# Varying an antibody interface against the RimM PRC barrel

The surface covered by this antibody Fv lay across several strands of a small barrel, the loops beside them and a short helical turn. It mixed acidic side chains with a few arginines and a small hydrophobic patch. The target was the PRC barrel domain of ribosome maturation factor RimM from Parvibaculum lavamentivorans.

Target sequence: EEGWYYADLIGLRAVGLDGRDYGRIAGVENFGAGDLLEIAPAEGGQTVLMGFTDENVPEVDIAGGRVVIDPPAGT

Starting design: VH: QVQLVQSGAEVKKPGASVKVSCKASGYTSTSRLMNWMRQAPGQGLEWMGWILITKGYPTYADKFQGRVTFTLDTSISTAYMELSRLRSDDTAVYYCARLNYFGGSGFAYWGQGTLVTVSS VL: DVVMTQSPLSLPVTLGQPASISCRSSQSLVNDNGNTSLHWYLQKPGQSPQLLIYLASNRASGVPDRFSGSGSGTDFTLKISRVEAEDVGVYYCMQRFELPYTFGQGTKLEIK

The predicted pose of the binder on its target:
Amino acid sequence: EEGWYYADLIGLRAVGLDGRDYGRIAGVENFGAGDLLEIAPAEGGQTVLMGFTDENVPEVDIAGGRVVIDPPAGT
Amino acid sequence: QVQLVQSGAEVKKPGASVKVSCKASGYTSTSRLMNWMRQAPGQGLEWMGWILITKGYPTYADKFQGRVTFTLDTSISTAYMELSRLRSDDTAVYYCARLNYFGGSGFAYWGQGTLVTVSS
Amino acid sequence: DVVMTQSPLSLPVTLGQPASISCRSSQSLVNDNGNTSLHWYLQKPGQSPQLLIYLASNRASGVPDRFSGSGSGTDFTLKISRVEAEDVGVYYCMQRFELPYTFGQGTKLEIK
Repeated sequence: EEGWYYADLIGLRAVGLDGRDYGRIAGVENFGAGDLLEIAPAEGGQTVLMGFTDENVPEVDIAGGRVVIDPPAGT
Repeated sequence: QVQLVQSGAEVKKPGASVKVSCKASGYTSTSRLMNWMRQAPGQGLEWMGWILITKGYPTYADKFQGRVTFTLDTSISTAYMELSRLRSDDTAVYYCARLNYFGGSGFAYWGQGTLVTVSS
Repeated sequence: DVVMTQSPLSLPVTLGQPASISCRSSQSLVNDNGNTSLHWYLQKPGQSPQLLIYLASNRASGVPDRFSGSGSGTDFTLKISRVEAEDVGVYYCMQRFELPYTFGQGTKLEIK
């Protein structure tokens, strides 16, 4: 089966549609409402959670070391 | 696999606009970003930007900001690139392209290209 | 913007002989995971570009093993061990390290 494991996402850069650096993937969590992508900001501080959906994560490039994200507004 | 089929060649005068379509068919796991590139005769490829096909949010390379517009018609699985205020140096083959969603590949899927000729 | 510079720009080669194409980037293309976001494409006459090599050294599916890529950091090489007639076209290196994505100028390979 072609694909990737959630563990392969840990440490990848999370970049926005315009190339903005959102930090690094810290984990993929499930709190009973679907999978959540946890992002640790490059400048430190509290991690940010967003839904791990095709809408929020348009591109995953594990070998290239990054994902492209479109975070929901107001999170 | 995904196939990308583009609209046919166009001849335009300076100052006009051109709108190139790129219709996606088939299904596979691919990036949700539709990329646009162009290639002027005797020159290399240039990345023009991309559009998020789920929301229609475009990002444009600085060189094309202000003259290019990317849009979608999701009802027919088609992306559009419109370039305005055409100049003779906009003569090029224009391509749409997408990444394979899995692992580190470059652009795996390309349209066949659309030649746009801008001449007096 | 990352500038990609190829040499030579024109490469006439005798059938069956090796060919070598260089690409240089204006900054390192090495990702945090140690991979290098440098890719090679071949555009055969009248066709769209096709992916040959990804991440500096990995052959794309269906690419013959006479094609190999090497290099790291800023200096990269594409080699063809024995040129065949079907290898005619323009070869491009491309970086996907950061936006905007950029390509080298192209190397036109021809049979002489």

Every structure and binding outcome here came from computation rather than experiment. Binder residues carry H: for the heavy chain or L: for the light chain, and target residues have no prefix. Numbering is sequential along each chain rather than by an antibody scheme.

Initially, the heavy chain covered hydrophobic L17, P58 and V68, along with acidic D54, E55, E59 and D70. The light chain met D61, the turn at A63 and G64, and arginines R13, R24 and R66. Each candidate was built from and compared with the best design so far, called the template.

## 1. H:G104K and L:N33S

The predicted affinity of the H:G104K and L:N33S candidate was about the same as the template's. In CDR-L1, asparagine had hydrogen-bonded to the backbones of I62 and A63, and the shorter serine kept only the I62 bond. In CDR-H3, glycine had grazed D61, and lysine found no lasting partner. Neither change was kept.

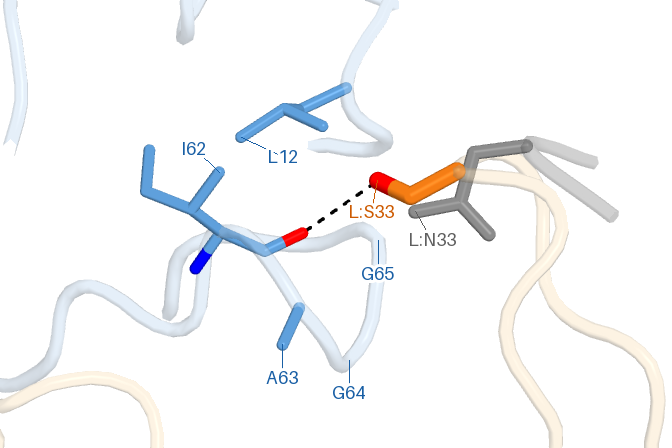
L:N33S near target I62 and A63, with the old side chain gray, the new one orange and target residues blue. Each close-up shows one of several predicted models, with close polar atoms joined by dashes; the discussion ignores those that don't recur across predictions.

## 2. H:Y101L and L:R96Y

Modelled against the target, H:Y101L with L:R96Y showed essentially no change in affinity. The CDR-H3 leucine lost tyrosine's hydrogen bond to the V57 backbone but touched D61 as well as E59 and V60. In CDR-L3, arginine had formed salt bridges with E59 and D61 while lying near the like-charged R66. Tyrosine instead hydrogen-bonded to E59 and R66. Gains and losses may have cancelled, and the template stayed.

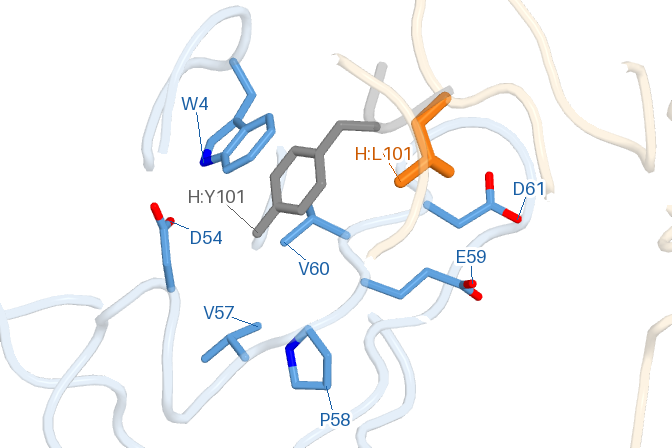
H:Y101L beside target V57, E59, V60 and D61.

## 3. H:S31G and H:R32D

Predicted affinity for H:S31G with H:R32D was severely compromised. In CDR-H1, serine had hydrogen-bonded to E59, while arginine had paired with D54 and bonded backbone to backbone with P58. The candidate could not be placed reliably and was dropped. Glycine removed a hydroxyl and aspartate reversed a charge facing an acid, so either could have hurt.

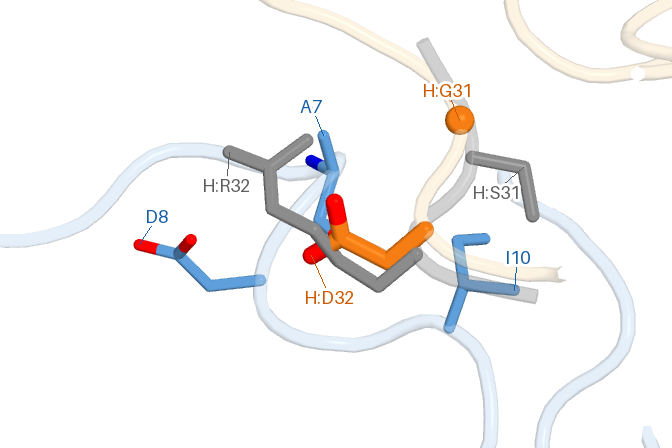
H:S31G and H:R32D with target A7, D8 and I10, the old binder overlaid on the new pose.

## 4. H:L33K and L:L55Y

The H:L33K and L:L55Y candidate was expected to bind far worse. H:L33 in CDR-H1 had nestled against P58, E59 and V68, and L:L55 in CDR-L2 against A63. No trustworthy arrangement emerged. Burying lysine's charge in a largely nonpolar spot was a plausible cost, although the bulkier tyrosine could have contributed. The template was unchanged.

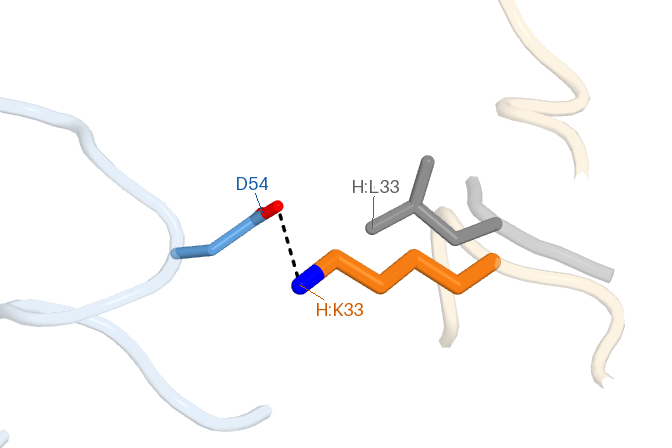
H:L33K with target D54, the old binder overlaid on the new pose.

## 5. H:L33Y and H:F102H

Modelling estimated that H:L33Y with H:F102H greatly diminished binding. The new contacts were uncertain, but tyrosine may have been too large for leucine's place by P58 and V68. In CDR-H3, histidine also replaced a more hydrophobic ring that had rested on E2, G3 and W4. Both changes were discarded.

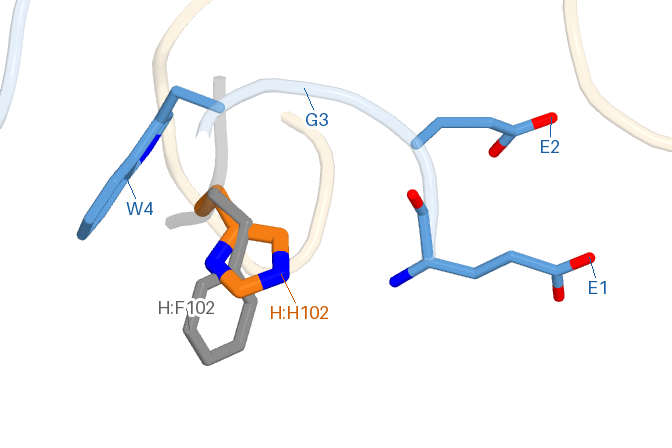
H:F102H with target E1 through W4, the old binder overlaid on the new pose.

## 6. L:D32N and L:R96Y

With L:D32N and L:R96Y, computed affinity was lower than the template's. In CDR-L1, asparagine traded aspartate's salt bridge with R24 for hydrogen bonds to R24 and the G11 backbone. L:Y96 bonded to E59 and R66 as in candidate 2. The missing charge pair was therefore a reasonable suspect, though never tested alone, and the template stood.

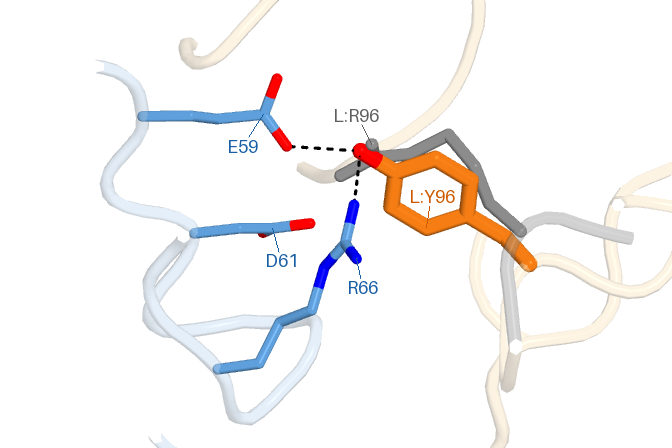
L:R96Y among target E59, D61 and R66.

## 7. L:N31R and L:L99K

L:N31R with L:L99K brought a large predicted loss in affinity. The CDR-L1 asparagine had hydrogen-bonded to the G64 backbone, and the CDR-L3 leucine had lain against D18 and G19. Two long, positive side chains may have been unwelcome near R13 and R66, but there was no dependable structure to check. Neither was retained.

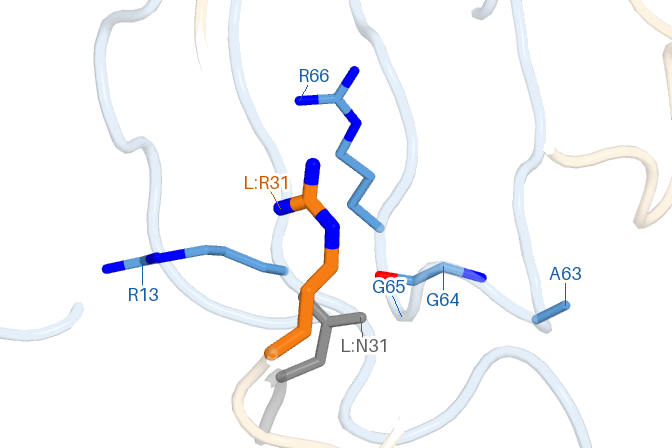
L:N31R near target R13, G64 and R66.

## 8. L:R96E and L:Y101E

For L:R96E with L:Y101E, modelled affinity was badly compromised. These CDR-L3 changes removed arginine's salt bridges to E59 and D61 and tyrosine's hydrogen bond and packing with R66. The binding geometry was unresolved, but repulsion from the target's acids plausibly outweighed any attraction to R66. The pair was set aside.

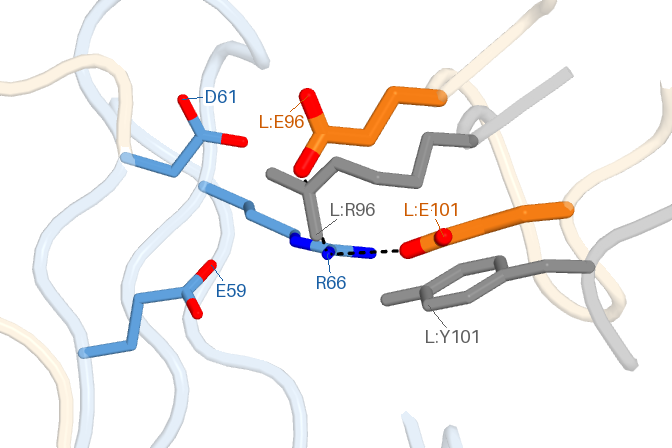
L:R96E and L:Y101E with target E59, D61 and R66.

## 9. H:G104K and L:N33F

The H:G104K and L:N33F candidate was predicted to bind far worse, with no convincing placement, and was rejected. Candidate 1 had carried the same lysine on the same template, so the difference lay in phenylalanine versus serine. The ring could not hydrogen-bond to the backbone at I62 and may have crowded the turn.

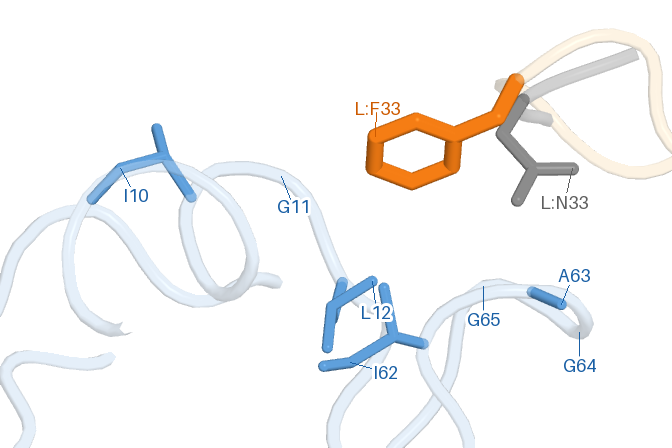
L:N33F near target G11, L12, I62 and A63.

## 10. H:L99F and L:R96Y

The calculations estimated that H:L99F with L:R96Y greatly boosted binding. In CDR-H3, leucine had touched E59, whereas phenylalanine spanned E59 and D61. L:Y96 gave up arginine's salt bridges, hydrogen-bonded to D61 and lay against R66 without charge repulsion.

L:R96Y had brought no net gain in candidates 2 and 6, which suggested that the phenylalanine mattered, either alone or through the fit of the two rings together. This candidate became the template.

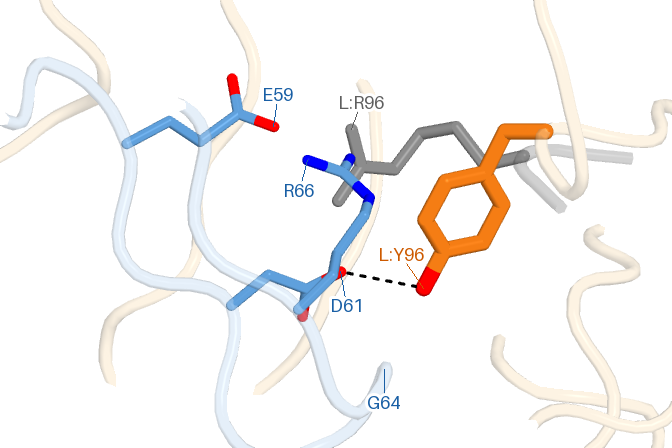
L:R96Y among target E59, D61, G64 and R66.

## 11. H:L33S and L:F97Y

Compared with the new template, H:L33S with L:F97Y had far lower predicted affinity and no reliable pose. Serine was probably too small and polar to replace leucine against P58, E59 and V68. L:F97 in CDR-L3 had bonded to R13 through its backbone, which tyrosine could in principle also do. Neither change went forward.

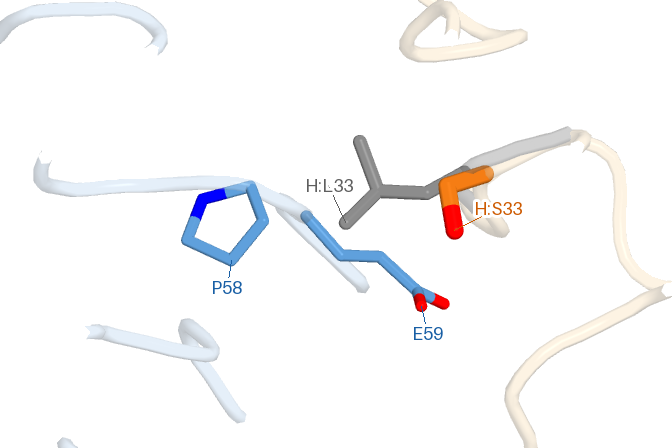
H:L33S with target P58 and E59, the old binder overlaid on the new pose.

## 12. H:F99M and L:N31L

Modelled against the target, H:F99M with L:N31L showed a large loss in affinity. Flexible methionine replaced the flat ring over E59 and D61, and leucine lacked the amide that had bonded to the G64 backbone. Without a credible complex, neither effect could be inspected, and the pairing left the blame unassigned. The template held.

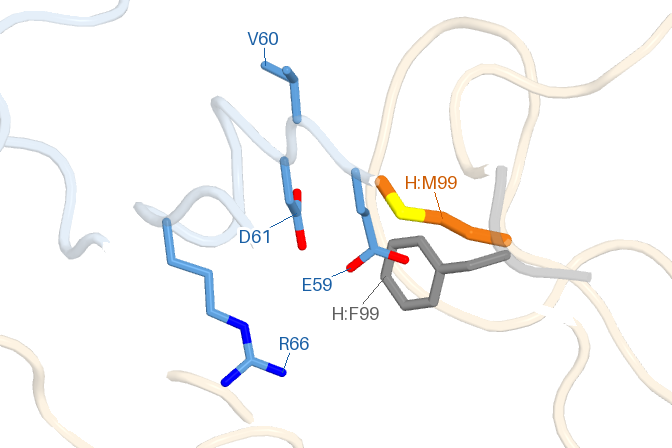
H:F99M near target E59, V60, D61 and R66.

## 13. H:L52N and H:Y57K

Predicted affinity for H:L52N with H:Y57K was improved. Both old CDR-H2 side chains had leaned on L17 and D70 without answering the latter's charge. Asparagine kept leucine's contact with P58 and added hydrogen bonds to D70 and the E55 backbone. Lysine still touched L17 and formed a salt bridge with D70.

Nearby, H:K55 gained hydrogen bonds to N56 and the D70 backbone. A polar network apparently suited these acidic loops, and both changes entered the template.

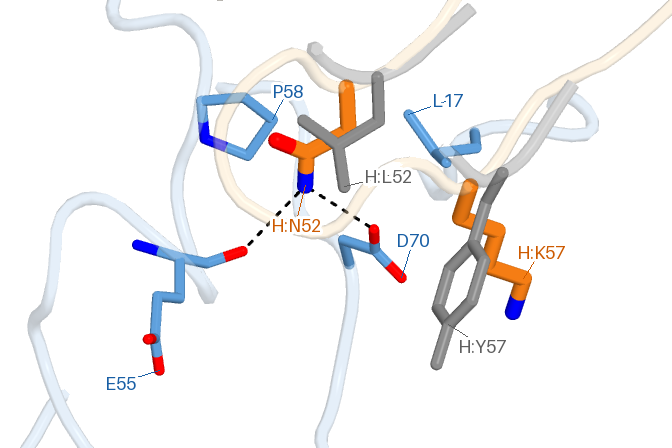
H:L52N and H:Y57K with target L17, E55, P58 and D70.

## 14. H:F102L and L:F97Y

The H:F102L and L:F97Y candidate was expected to bind about equally. H:F102 had rested on E2 and W4, and L:F97 had by now only brushed R13. Neither replacement held a steady contact, which suggested that both positions were peripheral and pointed toward H:L33S as the trouble in candidate 11. The template stayed.

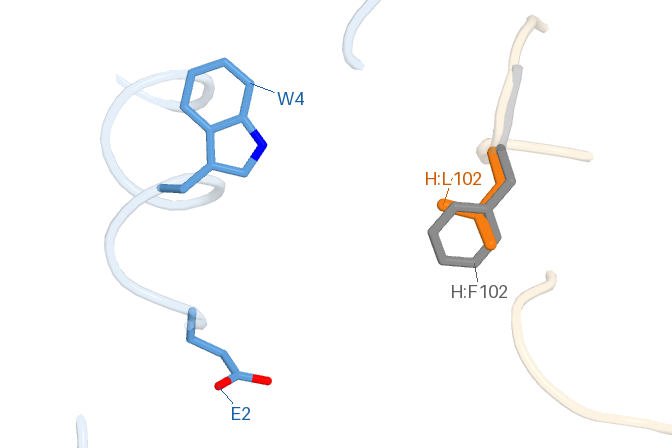
H:F102L near target E2 and W4.

## 15. H:Y101F and L:N35M

Modelling estimated that H:Y101F with L:N35M did not appreciably change binding. Phenylalanine preserved the packing on E59 and V60, so the hydroxyl seemed dispensable. In CDR-L1, methionine stayed against G64 but lost asparagine's bond to the A63 backbone. New salt bridges from H:R32 to E1 and E2 may have compensated. Neither change was adopted.

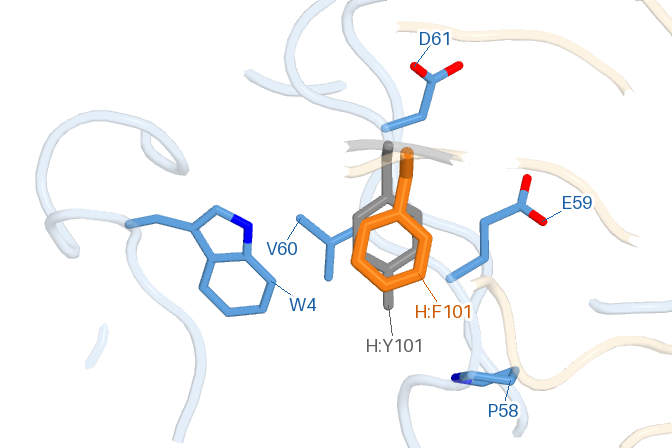
H:Y101F beside target E59, V60 and D61.

## 16. H:Y101L and H:F102L

The computed affinity of the H:Y101L and H:F102L candidate was slightly higher than the template's. H:L101 extended the packing from E59 and V60 to D61, while H:L102 left W4 and only skimmed E2 and G3. Elsewhere, L:Y101 regained a hydrogen bond to R66. Each change had earlier appeared in a neutral pair, so the small gain could not be credited to either. Both joined the template.

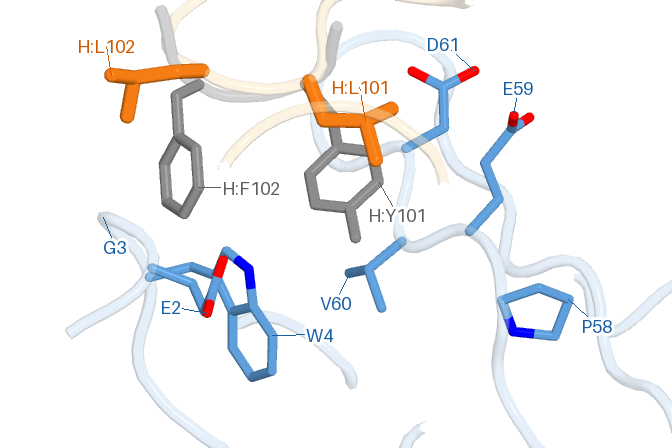
H:Y101L and H:F102L with target E2 through W4 and P58 through D61.

## 17. H:W50F and L:N33D

H:W50F with L:N33D gave a predicted loss in affinity. The CDR-H2 tryptophan had covered L17 and V68 and hydrogen-bonded to the L17 backbone. Phenylalanine, smaller and lacking a donor, kept only the L17 packing. L:N33 had by this stage bonded to R24 and the G11 backbone, whereas aspartate scarcely reached R24 and G65. Either loss could have mattered, and both changes were dropped.

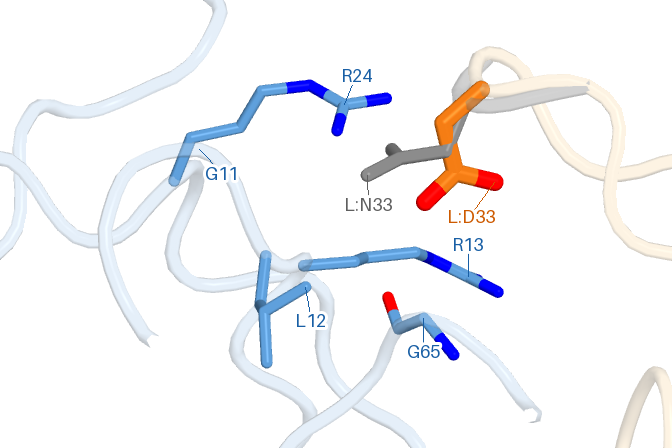
L:N33D near target G11, R13, R24 and G65.

## 18. H:S29Y and L:Y101F

For H:S29Y with L:Y101F, computed affinity was compromised. In CDR-H1, serine had hardly met E2, while tyrosine touched and hydrogen-bonded to E1. In CDR-L3, phenylalanine lay against R66 but could not hydrogen-bond to it. A contact at the chain's probably mobile end may have been poor payment for that bond. The template remained.

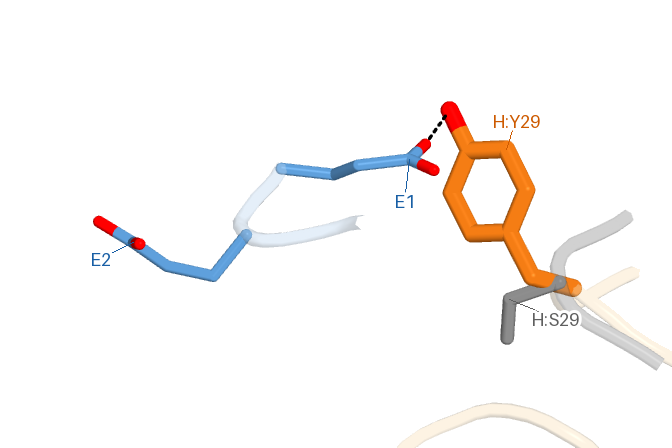
H:S29Y beside target E1 and E2.

## 19. L:N33Q and L:L99Y

The L:N33Q and L:L99Y candidate was predicted to bind far worse. Glutamine kept the G11 bond and touched L12 but lost R24. Tyrosine widened leucine's footprint on D18 and G19 to include V15, L17 and a bond to the G16 backbone.

These local contacts did not explain so large a drop. The bigger residues may have displaced neighbours, since H:K57 and H:T59 lost contacts with L17, and L:N35 lost its bond to A63. Neither change was kept.

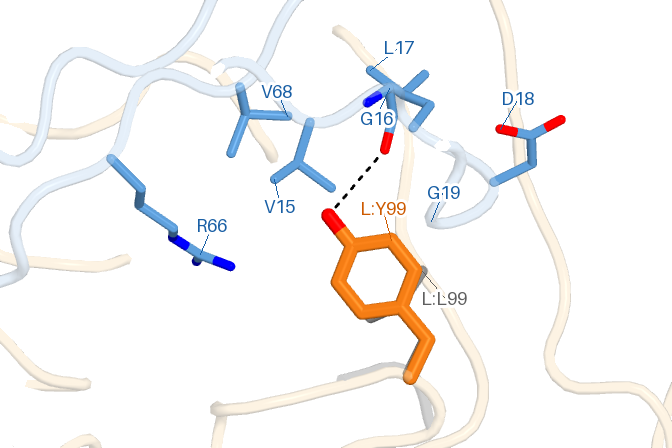
L:L99Y with target V15 through G19, R66 and V68.

## The resulting design and what the predictions favored

Candidate 16 was the best overall, with far better predicted binding than the start. It carried H:L52N, H:Y57K, H:L99F, H:Y101L, H:F102L and L:R96Y, and its interface was modelled with confidence.

Final design: VH: QVQLVQSGAEVKKPGASVKVSCKASGYTSTSRLMNWMRQAPGQGLEWMGWINITKGKPTYADKFQGRVTFTLDTSISTAYMELSRLRSDDTAVYYCARFNLLGGSGFAYWGQGTLVTVSS VL: DVVMTQSPLSLPVTLGQPASISCRSSQSLVNDNGNTSLHWYLQKPGQSPQLLIYLASNRASGVPDRFSGSGSGTDFTLKISRVEAEDVGVYYCMQYFELPYTFGQGTKLEIK

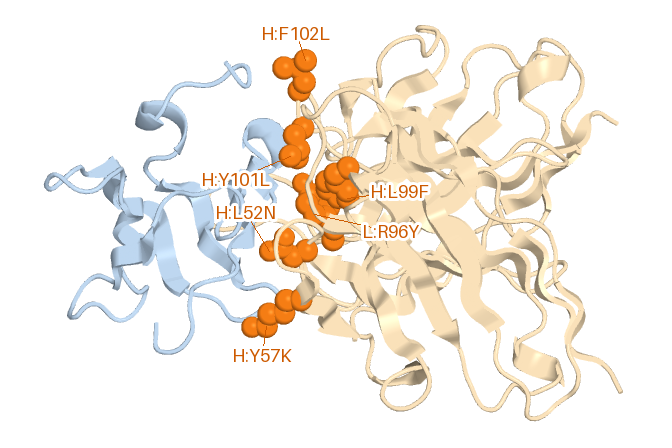
The whole final complex, with the target pale blue, the binder pale orange and side chains differing from the start as orange spheres.

Over the patch of L17, P58 and V68, the predictions favored well-fitted hydrophobic residues, namely H:L33 and H:W50, the latter also donating a hydrogen bond. The acidic loops suited positive or polar partners, with H:R32 facing D54, and H:N52, H:K55 and H:K57 around E55 and D70.

Near E59, D61 and R66, they favored the uncharged aromatic pair H:F99 and L:Y96, although H:F99 was not among the final model's steady contacts. H:L101 supplied packing there, and L:Y101 offered R66 a hydroxyl. In CDR-L1, compact polar residues suited the exposed target backbone, with acidic L:D32 facing R24.

Because changes came in pairs, most warnings remained inferences. The predictions argued against charged, aromatic or tiny replacements for H:L33, acids facing D54, E59 or D61, added positive charge near R13 and R66, and larger side chains in place of L:N31, L:N33 or L:L99.